Mutations in an antibody Fv against the galactitol-specific IIB component of a bacterial PTS system

Target sequence: MKKYTVLVACGAGIATSTVVCERVENLLKDNSINAEVVQCKIAEVASRQEGADLIVSTTILPTTYSIPALSATSYITGIGMEALDQKIIDALNKTFVN

Starting Fv: VH: QITLKESGPTLVKPTQTLTLTCTVSGFSLTKAIMNWIRQPPGKALEWLGVITQYGKKLYNAAFMSRLTITKDNSKNQVVLTMNNMDPVDTATYYCARIALITESDAFDYWGQGTLVTVSS VL: DIQMTQSPSSLSASVGDRVTITCKASQDIYYALAWYQQKPGKAPKLLIYDASTRYTGVPDRFSGSGYGTDFTFTISSLQPEDIATYFCQQSEGDTLTFGQGTKLEIK

Folding the sequences together gives this model.
Amino acid sequence: MKKYTVLVACGAGIATSTVVCERVENLLKDNSINAEVVQCKIAEVASRQEGADLIVSTTILPTTYSIPALSATSYITGIGMEALDQKIIDALNKTFVN
Amino acid sequence: QITLKESGPTLVKPTQTLTLTCTVSGFSLTKAIMNWIRQPPGKALEWLGVITQYGKKLYNAAFMSRLTITKDNSKNQVVLTMNNMDPVDTATYYCARIALITESDAFDYWGQGTLVTVSS
Amino acid sequence: DIQMTQSPSSLSASVGDRVTITCKASQDIYYALAWYQQKPGKAPKLLIYDASTRYTGVPDRFSGSGYGTDFTFTISSLQPEDIATYFCQQSEGDTLTFGQGTKLEIK
């Protein structure tokens, strides 16, 4: 069974990034997706993407990466959270051939 | 209208436990990141800790051995418990909310604060 | 912890003056900096977040700039109601920390 790795990339803000990580962890658990959520800084994403399947970012990313990236703005504002939930699920399903 | 209000004892004896309650209105604690911050008289503000909308807690390492933050979403209350109070803990205690539109952690709404004096 | 050092610790200026306050972080905090105004006996009010963005309702005479370790807060034309203490606050570190404050008085 493949274990997914989701990078949660944050620009600044320990409390805000903790909230996004917690939401993503709960989402993946509630959908029975075998995954690890890794919190990191934007500067770390380039070096960590090789071992990851998805990036969820609280801020504008400086470049395009080799794996999918999604904005976490909905989890901060509270608007459109369910749509972002589905985008995360869909991105991981497309990454895993099943 | 958004409001935050701290309540609890204003005088505490050394070694006693302080309990402060922040009562909020105008927003839901299920969508808010709530913090406790204190200001000793004439000194800088000190961040104590945070409770996220999902109930996760992060504490300032200097206080984490004696600090607990909890909340009750249905009562609109966030509670600070701080054990083993000392006269150096005399300060105005604030609850505050992290602004919803920032990329960093900034506090847009604060309670009025409550002065807690710790003395014999 | 990331230490925030403000300069000056106090300042006296005339109405209409340009006032500049600085904060220096002990390590890189990128743009994770906010500025607050606090009047005696009152809670702080947020003025600037993300180093340079004015919070809603804040007059345009208040501004912030900087990135990394060196940050500047400016009042372009001091008004009588601006008597207060001003603080910076960083949110990059695991512990949020505040500057010691700058007490602003009118001559």
């Amino acid at each position: 069974m493949k274990k997914y790795t989701v990078l949660v990339a944050c620009g600044a803000g320990i409390a805000t990034s903790t909230v996004v990580c917690e939401r993503v962890e709960n989402l993946l658990k509630d959908n029975s997706i075998n995954a690890e959520v890794v919190q990191c800084k934007i500067a770390e994403v380039a070096s960590r993407q090789e071992g990851a399947d998805l990036i969820v970012s609280t801020t504008i990313l400086p470049t395009t990466y080799s794996i999918p990236a999604l904005s976490a703005t909905s989890y901060i504002t509270g608007i459109g959270m369910e749509a972002l939930d589905q985008k995360i699920i869909d991105a991981l399903n497309k990454t895993f051939v099943n | 209208q958004i409001t935050l209000k701290e309540s609890g004892p204003t005088l505490v004896k050394p070694t006693q436990t302080l309990t402060l309650t922040c009562t909020v209105s105008g927003f839901s604690l299920t969508k808010a990141i709530m913090n406790w911050i204190r200001q000793p008289p004439g000194k800088a503000l000190e961040w104590l800790g945070v409770i996220t909308q999902y109930g996760k807690k992060l504490y300032n390492a200097a206080f984490m051995s004696r600090l607990t933050i909890t909340k009750d979403n249905s009562k609109n209350q966030v509670v600070l418990t701080m054990n083993n109070m000392d006269p150096v803990d005399t300060a105005t205690y604030y609850c505050a909310r992290i602004a919803l539109i920032t990329e960093s952690d900034a506090f847009d709404y604060w309670g009025q604060g409550t002065l807690v004096t710790v003395s014999s | 912890d990331i230490q925030m050092t403000q300069s000056p610790s106090s300042l006296s200026a005339s109405v209409g003056d340009r006032v500049t306050i600085t904060c220096k972080a002990s390590q890189d905090i990128y743009y994770a900096l906010a500025w607050y105004q606090q009047k005696p006996g009152k809670a702080p009010k947020l003025l600037i977040y993300d180093a340079s963005t004015r919070y809603t309702g804040v007059p345009d005479r208040f501004s912030g700039s900087g990135y990394g370790t060196d940050f500047t807060f400016t009042i372009s034309s001091l008004q009588p109601e601006d008597i207060a203490t001003y603080f910076c606050q960083q949110s990059e570190g695991d512990t949020l920390t505040f500057g010691q404050g700058t007490k602003l008085e009118i001559k």

The starting Fv sat over the target loop at Ala12 and Gly13 and the helical stretch from Ile14 to Arg23. CDR-H2 lay along the helix, CDR-H3 reached its first turn and Thr59, and CDR-L3 met Lys41 on a strand. Binder residues carry H: or L: for the heavy or light chain, and target residues have no prefix. Numbering is sequential along each chain. All structures and binding effects here were computed, and none was measured. Each mutant was made from, and compared with, the best design up to that point, called the parent.

1. Introduced together, H:Thr52Ile and L:Glu92Tyr improved the predicted affinity. In CDR-H2, H:Thr52 had rested on Val19 and hydrogen-bonded to Glu22. Isoleucine gave up that bond but covered Thr18, Val19 and Glu22. In CDR-L3, tyrosine stayed against Lys41, replacing a salt bridge with a hydrogen bond from its own backbone, while L:Tyr31 gained a hydrogen bond to Thr59. Broader nonpolar contact with the helix may have helped, though neither mutation was tested alone. Both were carried forward.

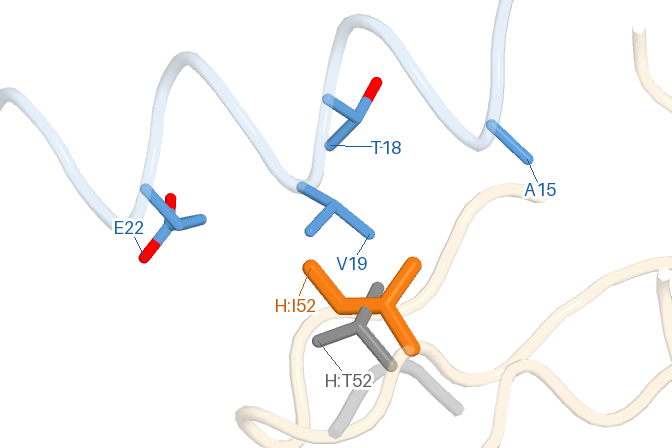
H:Thr52Ile, with the old side chain gray, the new one orange, and target Ala15, Thr18, Val19 and Glu22 blue. Each close-up shows one of several predicted models, with close polar atoms joined by dashes; the discussion ignores those that don't recur across predictions.

2. Mutant H:Ile52Thr with L:Tyr30Gly was predicted to bind more loosely than the parent. Threonine recovered its hydrogen bond to Glu22, but its packing shrank to Val19, and H:Lys56 came off Thr18. In CDR-L1, glycine removed the tyrosine's light contact with Gly11 and Ala43. The result fitted a preference for isoleucine on the helix, although the flexible glycine could also have cost something.

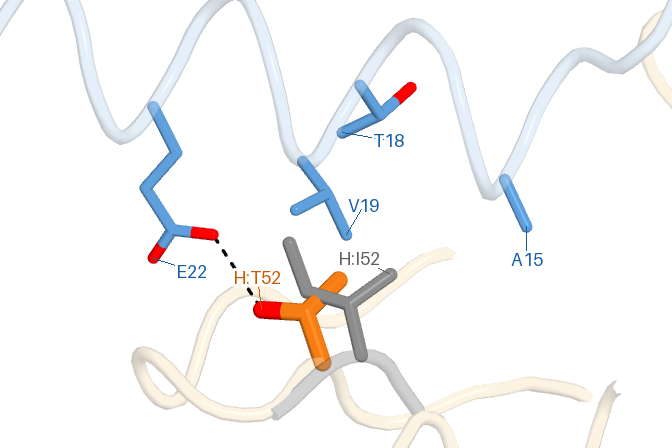
H:Ile52Thr beside target Ala15, Thr18, Val19 and Glu22.

3. With L:Tyr30Asp and L:Asp94Ser, the complex was expected to form about as readily as the parent's. L:Asp30 still grazed Gly11, while L:Ser94 gave up the aspartate's salt bridge to Lys41 and only brushed Ile14. H:Ser104 and L:Ser91 lost contacts with Ala12, and H:Glu103 gained a main-chain hydrogen bond with Gly13. Either the ring and the salt bridge mattered little, or the changes offset each other. The parent was kept.

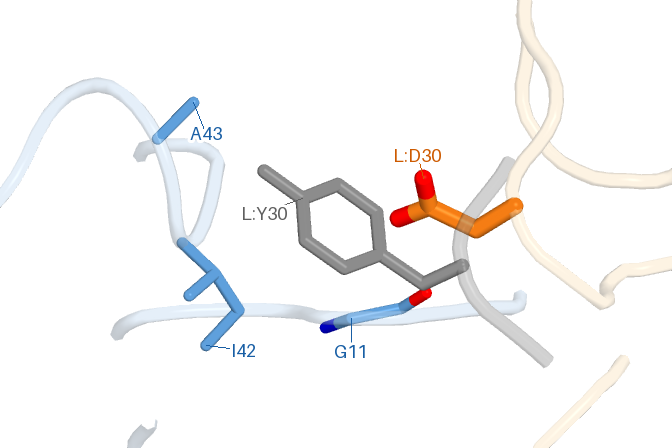
L:Tyr30Asp beside target Gly11, Ile42 and Ala43.

4. Introducing L:Ser91Lys and L:Gly93Glu into CDR-L3 compromised the predicted affinity. L:Ser91 had hydrogen-bonded to the backbone of Ala12 and Ile14, whereas lysine merely skimmed that stretch. L:Glu93, like the glycine, made only marginal contact. Heavy-chain contacts shifted, and L:Tyr31 lost its bond to Thr59. A long, positive side chain may have suited the target loop poorly, but replacing the glycine could also have strained CDR-L3.

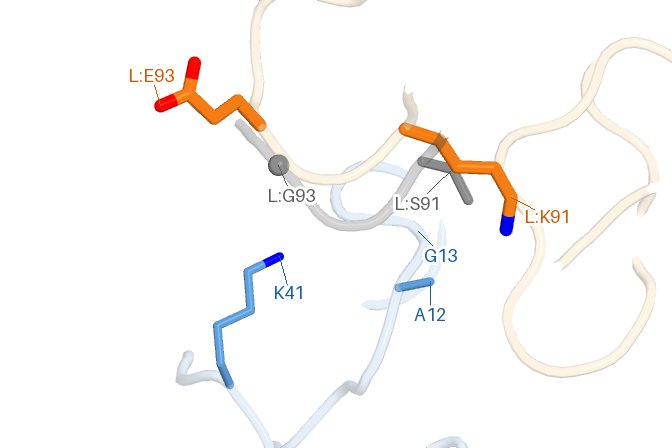
L:Ser91Lys and L:Gly93Glu with target Ala12, Gly13 and Lys41.

5. For H:Leu58His with L:Ile29Tyr, the computed outcome was a looser binder than the parent. Histidine kept the CDR-H2 contact with Thr18 and added a hydrogen bond to it. Neither L:Ile29 nor its replacement settled against the target, yet H:Ser104 and L:Ser91 lost contacts with Ala12. The contacts of the mutated residues did not explain the decline, which may have come indirectly from extra bulk within CDR-L1.

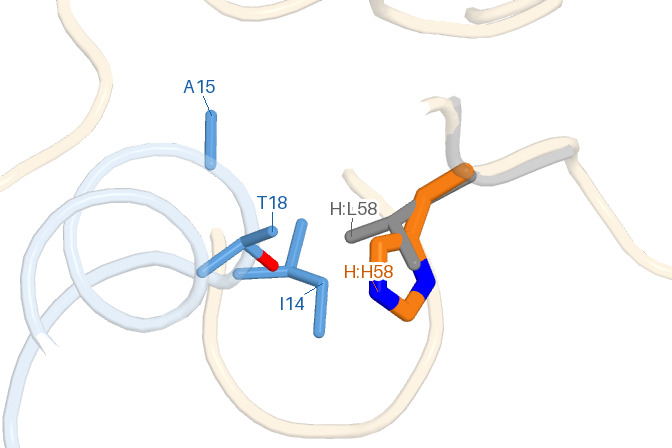
H:Leu58His beside target Ile14, Ala15 and Thr18.

6. After L:Tyr92Glu and L:Asp94Ile, the complex was predicted to form less readily. The salt bridge to Lys41 passed from L:Asp94 to L:Glu92, the tyrosine's backbone hydrogen bond disappeared, and L:Ile94 scarcely reached Ile14. Contacts with Ala12 and Ala15 were lost elsewhere. Pairing a charge with Lys41 was apparently not enough to make up for these losses.

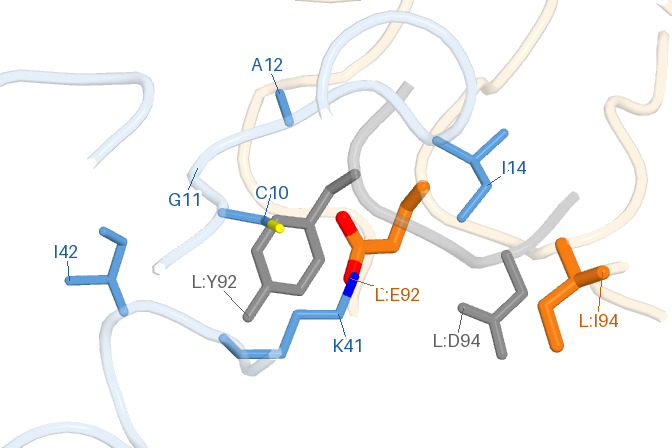
L:Tyr92Glu and L:Asp94Ile with target Gly11, Ala12, Ile14 and Lys41.

7. Placed in the heavy chain, H:Tyr54Asn and H:Ser104Tyr lowered the modelled affinity. The ring of H:Tyr54 had spanned Val19, Glu22 and Arg23. Asparagine offered only a hydrogen bond to Glu22, and H:Ile52 also slipped off that residue. In CDR-H3, H:Tyr104 reached Gly11 as well as Ala12, but L:Ala32 left Ala12 and L:Tyr31 lost its bond to Thr59. As in mutant 2, trading helix coverage for a polar contact was a plausible cause, though not an isolated one.

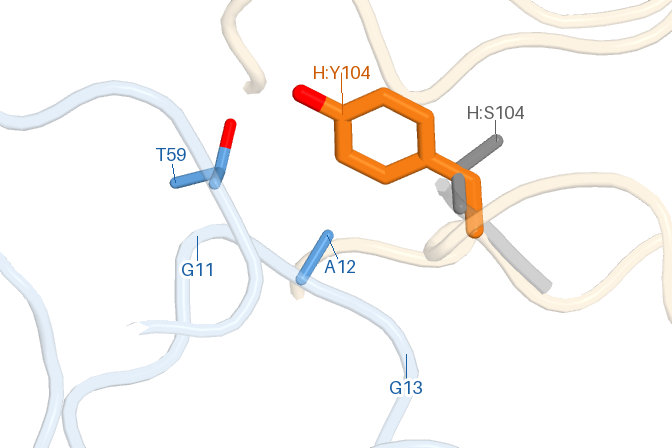
H:Ser104Tyr beside target Gly11, Ala12, Gly13 and Thr59.

8. Mutant L:Leu96Trp came out far looser than the parent in the prediction. This CDR-L3 leucine had only grazed Ile14. Tryptophan pressed against Ile14 and Ala15, but CDR-H2 lost the contacts of H:Val50 with Ala15, H:Tyr54 with Arg23 and H:Leu58 with Thr18. The large indole probably wedged the helix away from the heavy chain.

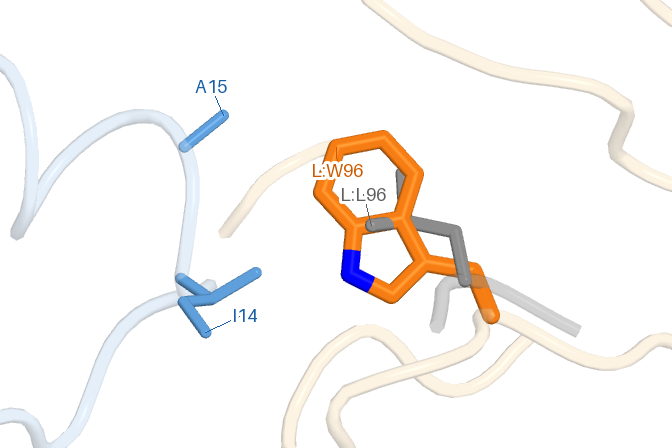
L:Leu96Trp beside target Ile14 and Ala15.

9. With H:Tyr54Phe and H:Glu103Ile, the modelled complex formed about as readily as before. Phenylalanine covered Val19, Glu22 and Arg23 just as tyrosine had, suggesting that the ring mattered more than the hydroxyl. H:Glu103 had touched the target only lightly in this parent. Isoleucine settled against Thr58, Thr59 and Ile76, and its backbone bonded to Thr16. The added contacts brought no net gain, and neither mutation was kept.

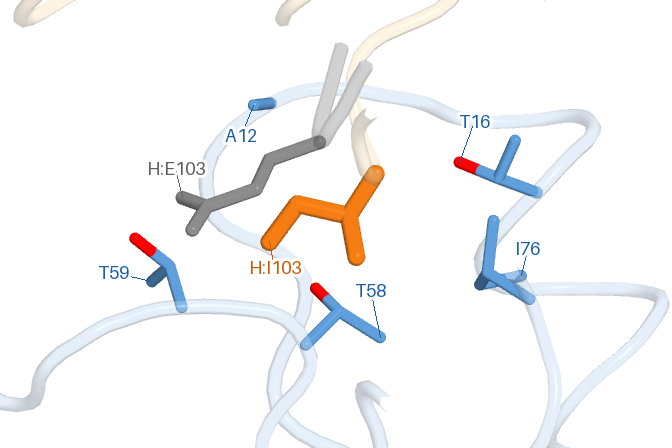
H:Glu103Ile among target Ala12, Thr16, Thr58, Thr59 and Ile76.

10. Introduced into CDR-H3, H:Leu100Gly and H:Thr102Ser raised the predicted affinity. Both positions lay at the fringe of the interface near Ile76, before and after, so their own contacts explained little. Elsewhere, H:Glu103 came against Thr58, H:Ser104 eased off Ala12, and L:Ser91 exchanged its bond to Ala12 for a main-chain bond with Gly13. Smaller residues may have let CDR-H3 seat more comfortably. This mutant became the parent.

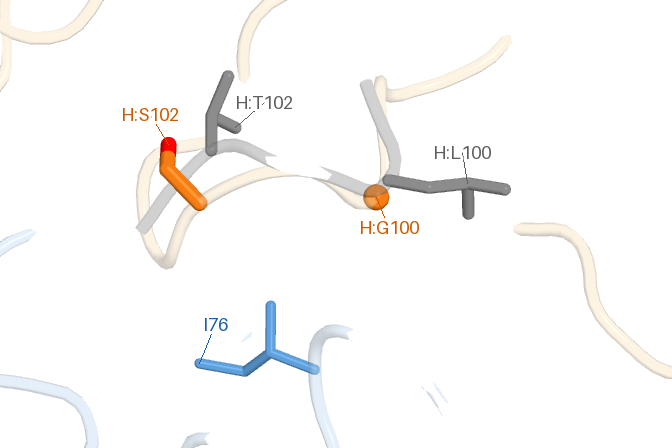
H:Leu100Gly and H:Thr102Ser with target Ile76.

11. Mutant H:Glu103Phe with H:Ser104Val was computed to bind on a par with the new parent. Phenylalanine lost the glutamate's hydrogen bond to Thr59 but lay against Thr58, Ala72, Thr73 and Ile76, with its backbone bonded to Thr16. Valine remained peripheral near Ala12, and CDR-L1 picked up Ile42 and Ile60. Nonpolar contact seemed to substitute for polar contact without surpassing it, and the parent stayed.

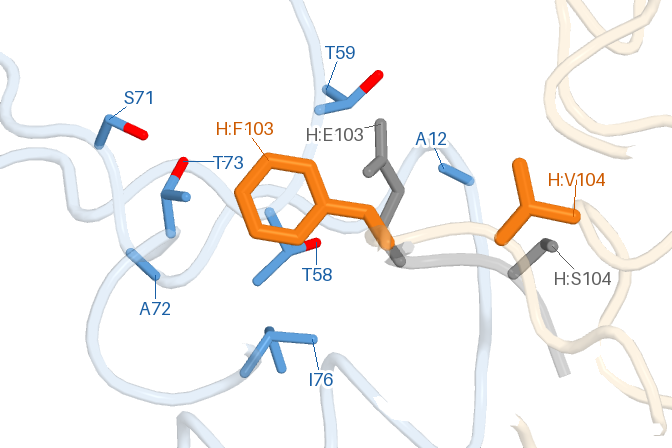
H:Glu103Phe and H:Ser104Val with target Ala12, Thr58, Thr59, Ala72, Thr73 and Ile76.

12. Once the binder carried H:Lys56Glu, the complex was expected to form far less readily. The CDR-H2 lysine had lain across Thr18 and Glu22 and formed a salt bridge with the latter. Glutamate lost the Thr18 contact and put a negative charge beside Glu22. Turning attraction into repulsion was the likely reason for so large an effect from a single mutation.

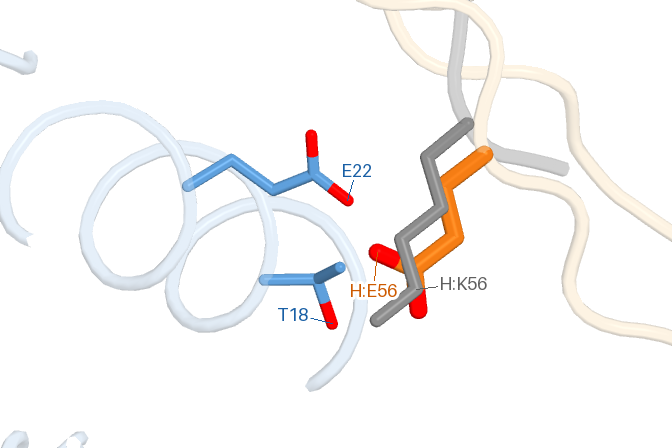
H:Lys56Glu beside target Thr18 and Glu22.

13. On its own, H:Asp105Gln weakened the predicted affinity. This CDR-H3 aspartate had hydrogen-bonded to the backbone of Ile14, Ala15 and Thr16 and to the Thr16 side chain. The first turn of a helix exposes amide NH groups and carries a partial positive charge, which suits a carboxylate. The longer, neutral glutamine kept only the bonds to the Ala15 and Thr16 backbone, and CDR-H2 lost packing at Thr18 and Glu22. It probably capped the helix less well.

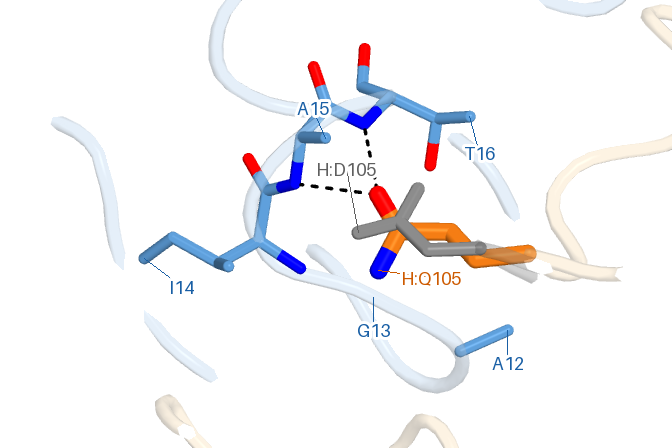
H:Asp105Gln with target Ala12, Gly13, Ile14, Ala15 and Thr16.

14. For L:Ser91Asp, the predicted outcome was a far tighter binder than the parent. Aspartate kept the main-chain hydrogen bond with Gly13 but lost that with Ile14, and L:Tyr31 lost its bond to Thr59. These contacts did not account for the gain. Longer-range electrostatic attraction was one possibility, although the aspartate formed no salt bridge with the target. The mutation was carried forward.

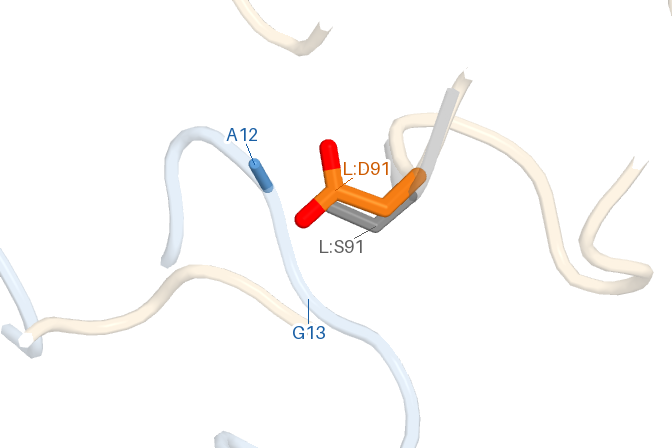
L:Ser91Asp beside target Ala12 and Gly13.

15. With L:Asp91Lys, the complex was computed to form far less readily. The main-chain bond with Gly13 persisted and nothing shifted elsewhere, so the contacts again gave no explanation. Together with mutants 4 and 14, the result suggested that this position favored a short, negative side chain over a long, positive one.

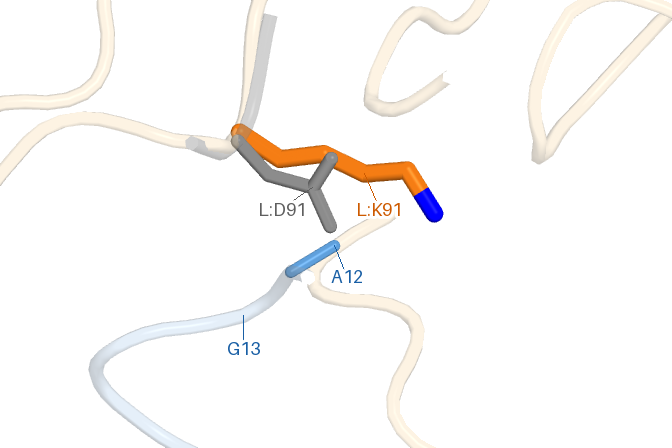
L:Asp91Lys beside target Ala12 and Gly13.

16. Introduced as a pair, H:Leu58Ile and H:Asp105His sharply reduced the modelled affinity. Isoleucine preserved the leucine's contacts with Ile14 and Thr18. Histidine lost all of the aspartate's hydrogen bonds to the start of the helix and merely rested on Ala15, while H:Ile52 left Glu22 and H:Tyr54 left Arg23. In light of mutant 13, loss of the helix cap was the likelier cause, though a cost from H:Leu58Ile could not be excluded.

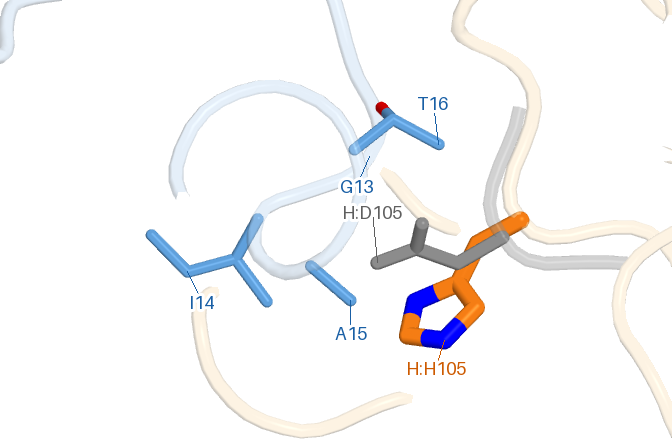
H:Asp105His with target Gly13, Ile14, Ala15 and Thr16.

17. Mutant H:Lys56Tyr with H:Glu103Ile was predicted to be far looser than the parent. Tyrosine still covered Thr18 and Glu22 but could not form the salt bridge. In this parent, H:Glu103 had hydrogen-bonded to Thr58 and to the backbone of Gly11 and Ala12. Isoleucine gave these up, lying against Thr16, Thr58 and Ile76 with a backbone bond to Thr16. Mutant 12 pointed to the missing lysine, but the glutamate was more engaged than in the parent of mutant 9, so both losses may have counted.

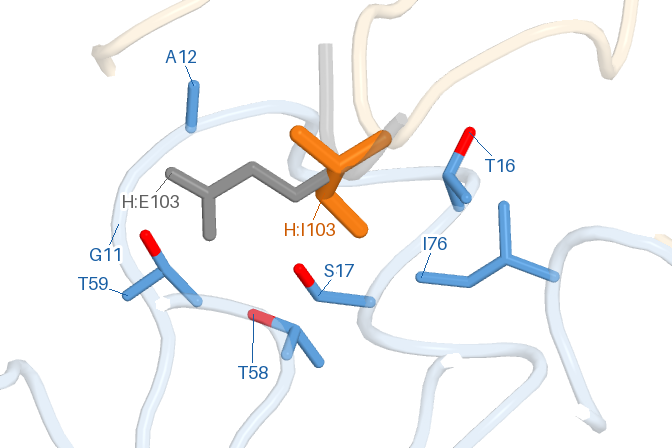
H:Glu103Ile among target Gly11, Ala12, Thr16, Thr58, Thr59 and Ile76.

The best design was mutant 14, which carried H:Thr52Ile, H:Leu100Gly, H:Thr102Ser, L:Ser91Asp and L:Glu92Tyr. It was predicted to bind far better than the starting Fv, and its interface was modelled with confidence.

Final Fv: VH: QITLKESGPTLVKPTQTLTLTCTVSGFSLTKAIMNWIRQPPGKALEWLGVIIQYGKKLYNAAFMSRLTITKDNSKNQVVLTMNNMDPVDTATYYCARIAGISESDAFDYWGQGTLVTVSS VL: DIQMTQSPSSLSASVGDRVTITCKASQDIYYALAWYQQKPGKAPKLLIYDASTRYTGVPDRFSGSGYGTDFTFTISSLQPEDIATYFCQQDYGDTLTFGQGTKLEIK

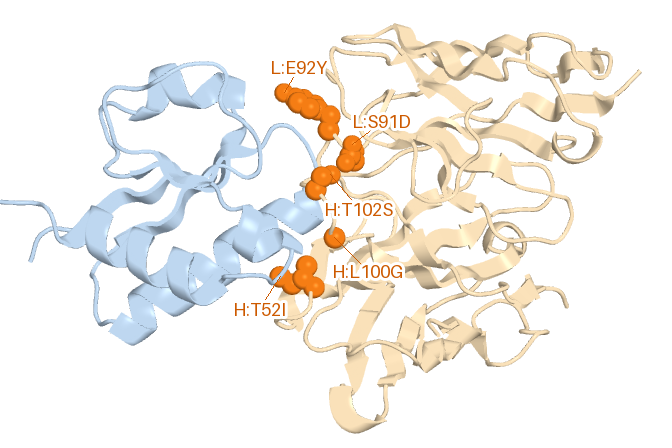
The whole final complex, with the target pale blue, the binder pale orange and the side chains that differ from the start as orange spheres.

The predictions favored a binder that capped the target helix and covered its exposed side. The clearest preferences, each backed by a single mutation, were for H:Asp105 at the backbone of Ile14 to Thr16, H:Lys56 opposite Glu22, and L:Asp91 beside Gly13, the last for reasons the contacts did not reveal. Paired mutations supported, less firmly, a nonpolar H:Ile52 and an aromatic ring at H:54 over Val19 and Glu22, L:Tyr92 against Lys41, and small residues at H:100 and H:102. H:Ile33, H:Val50, H:Gln53 and H:Leu58 completed the packing along the helix. Position H:103 accepted hydrophobic residues in earlier parents, without gain, and ended as a glutamate bonded to the Gly11 and Thr58 loops.

The predictions disfavored a negative charge facing Glu22, lysine at L:91, glutamine or histidine in place of the capping aspartate, and the bulk of tryptophan at L:96. Mutants that gained a local contact while losing CDR-H2 packing along the helix were repeatedly predicted to bind more weakly.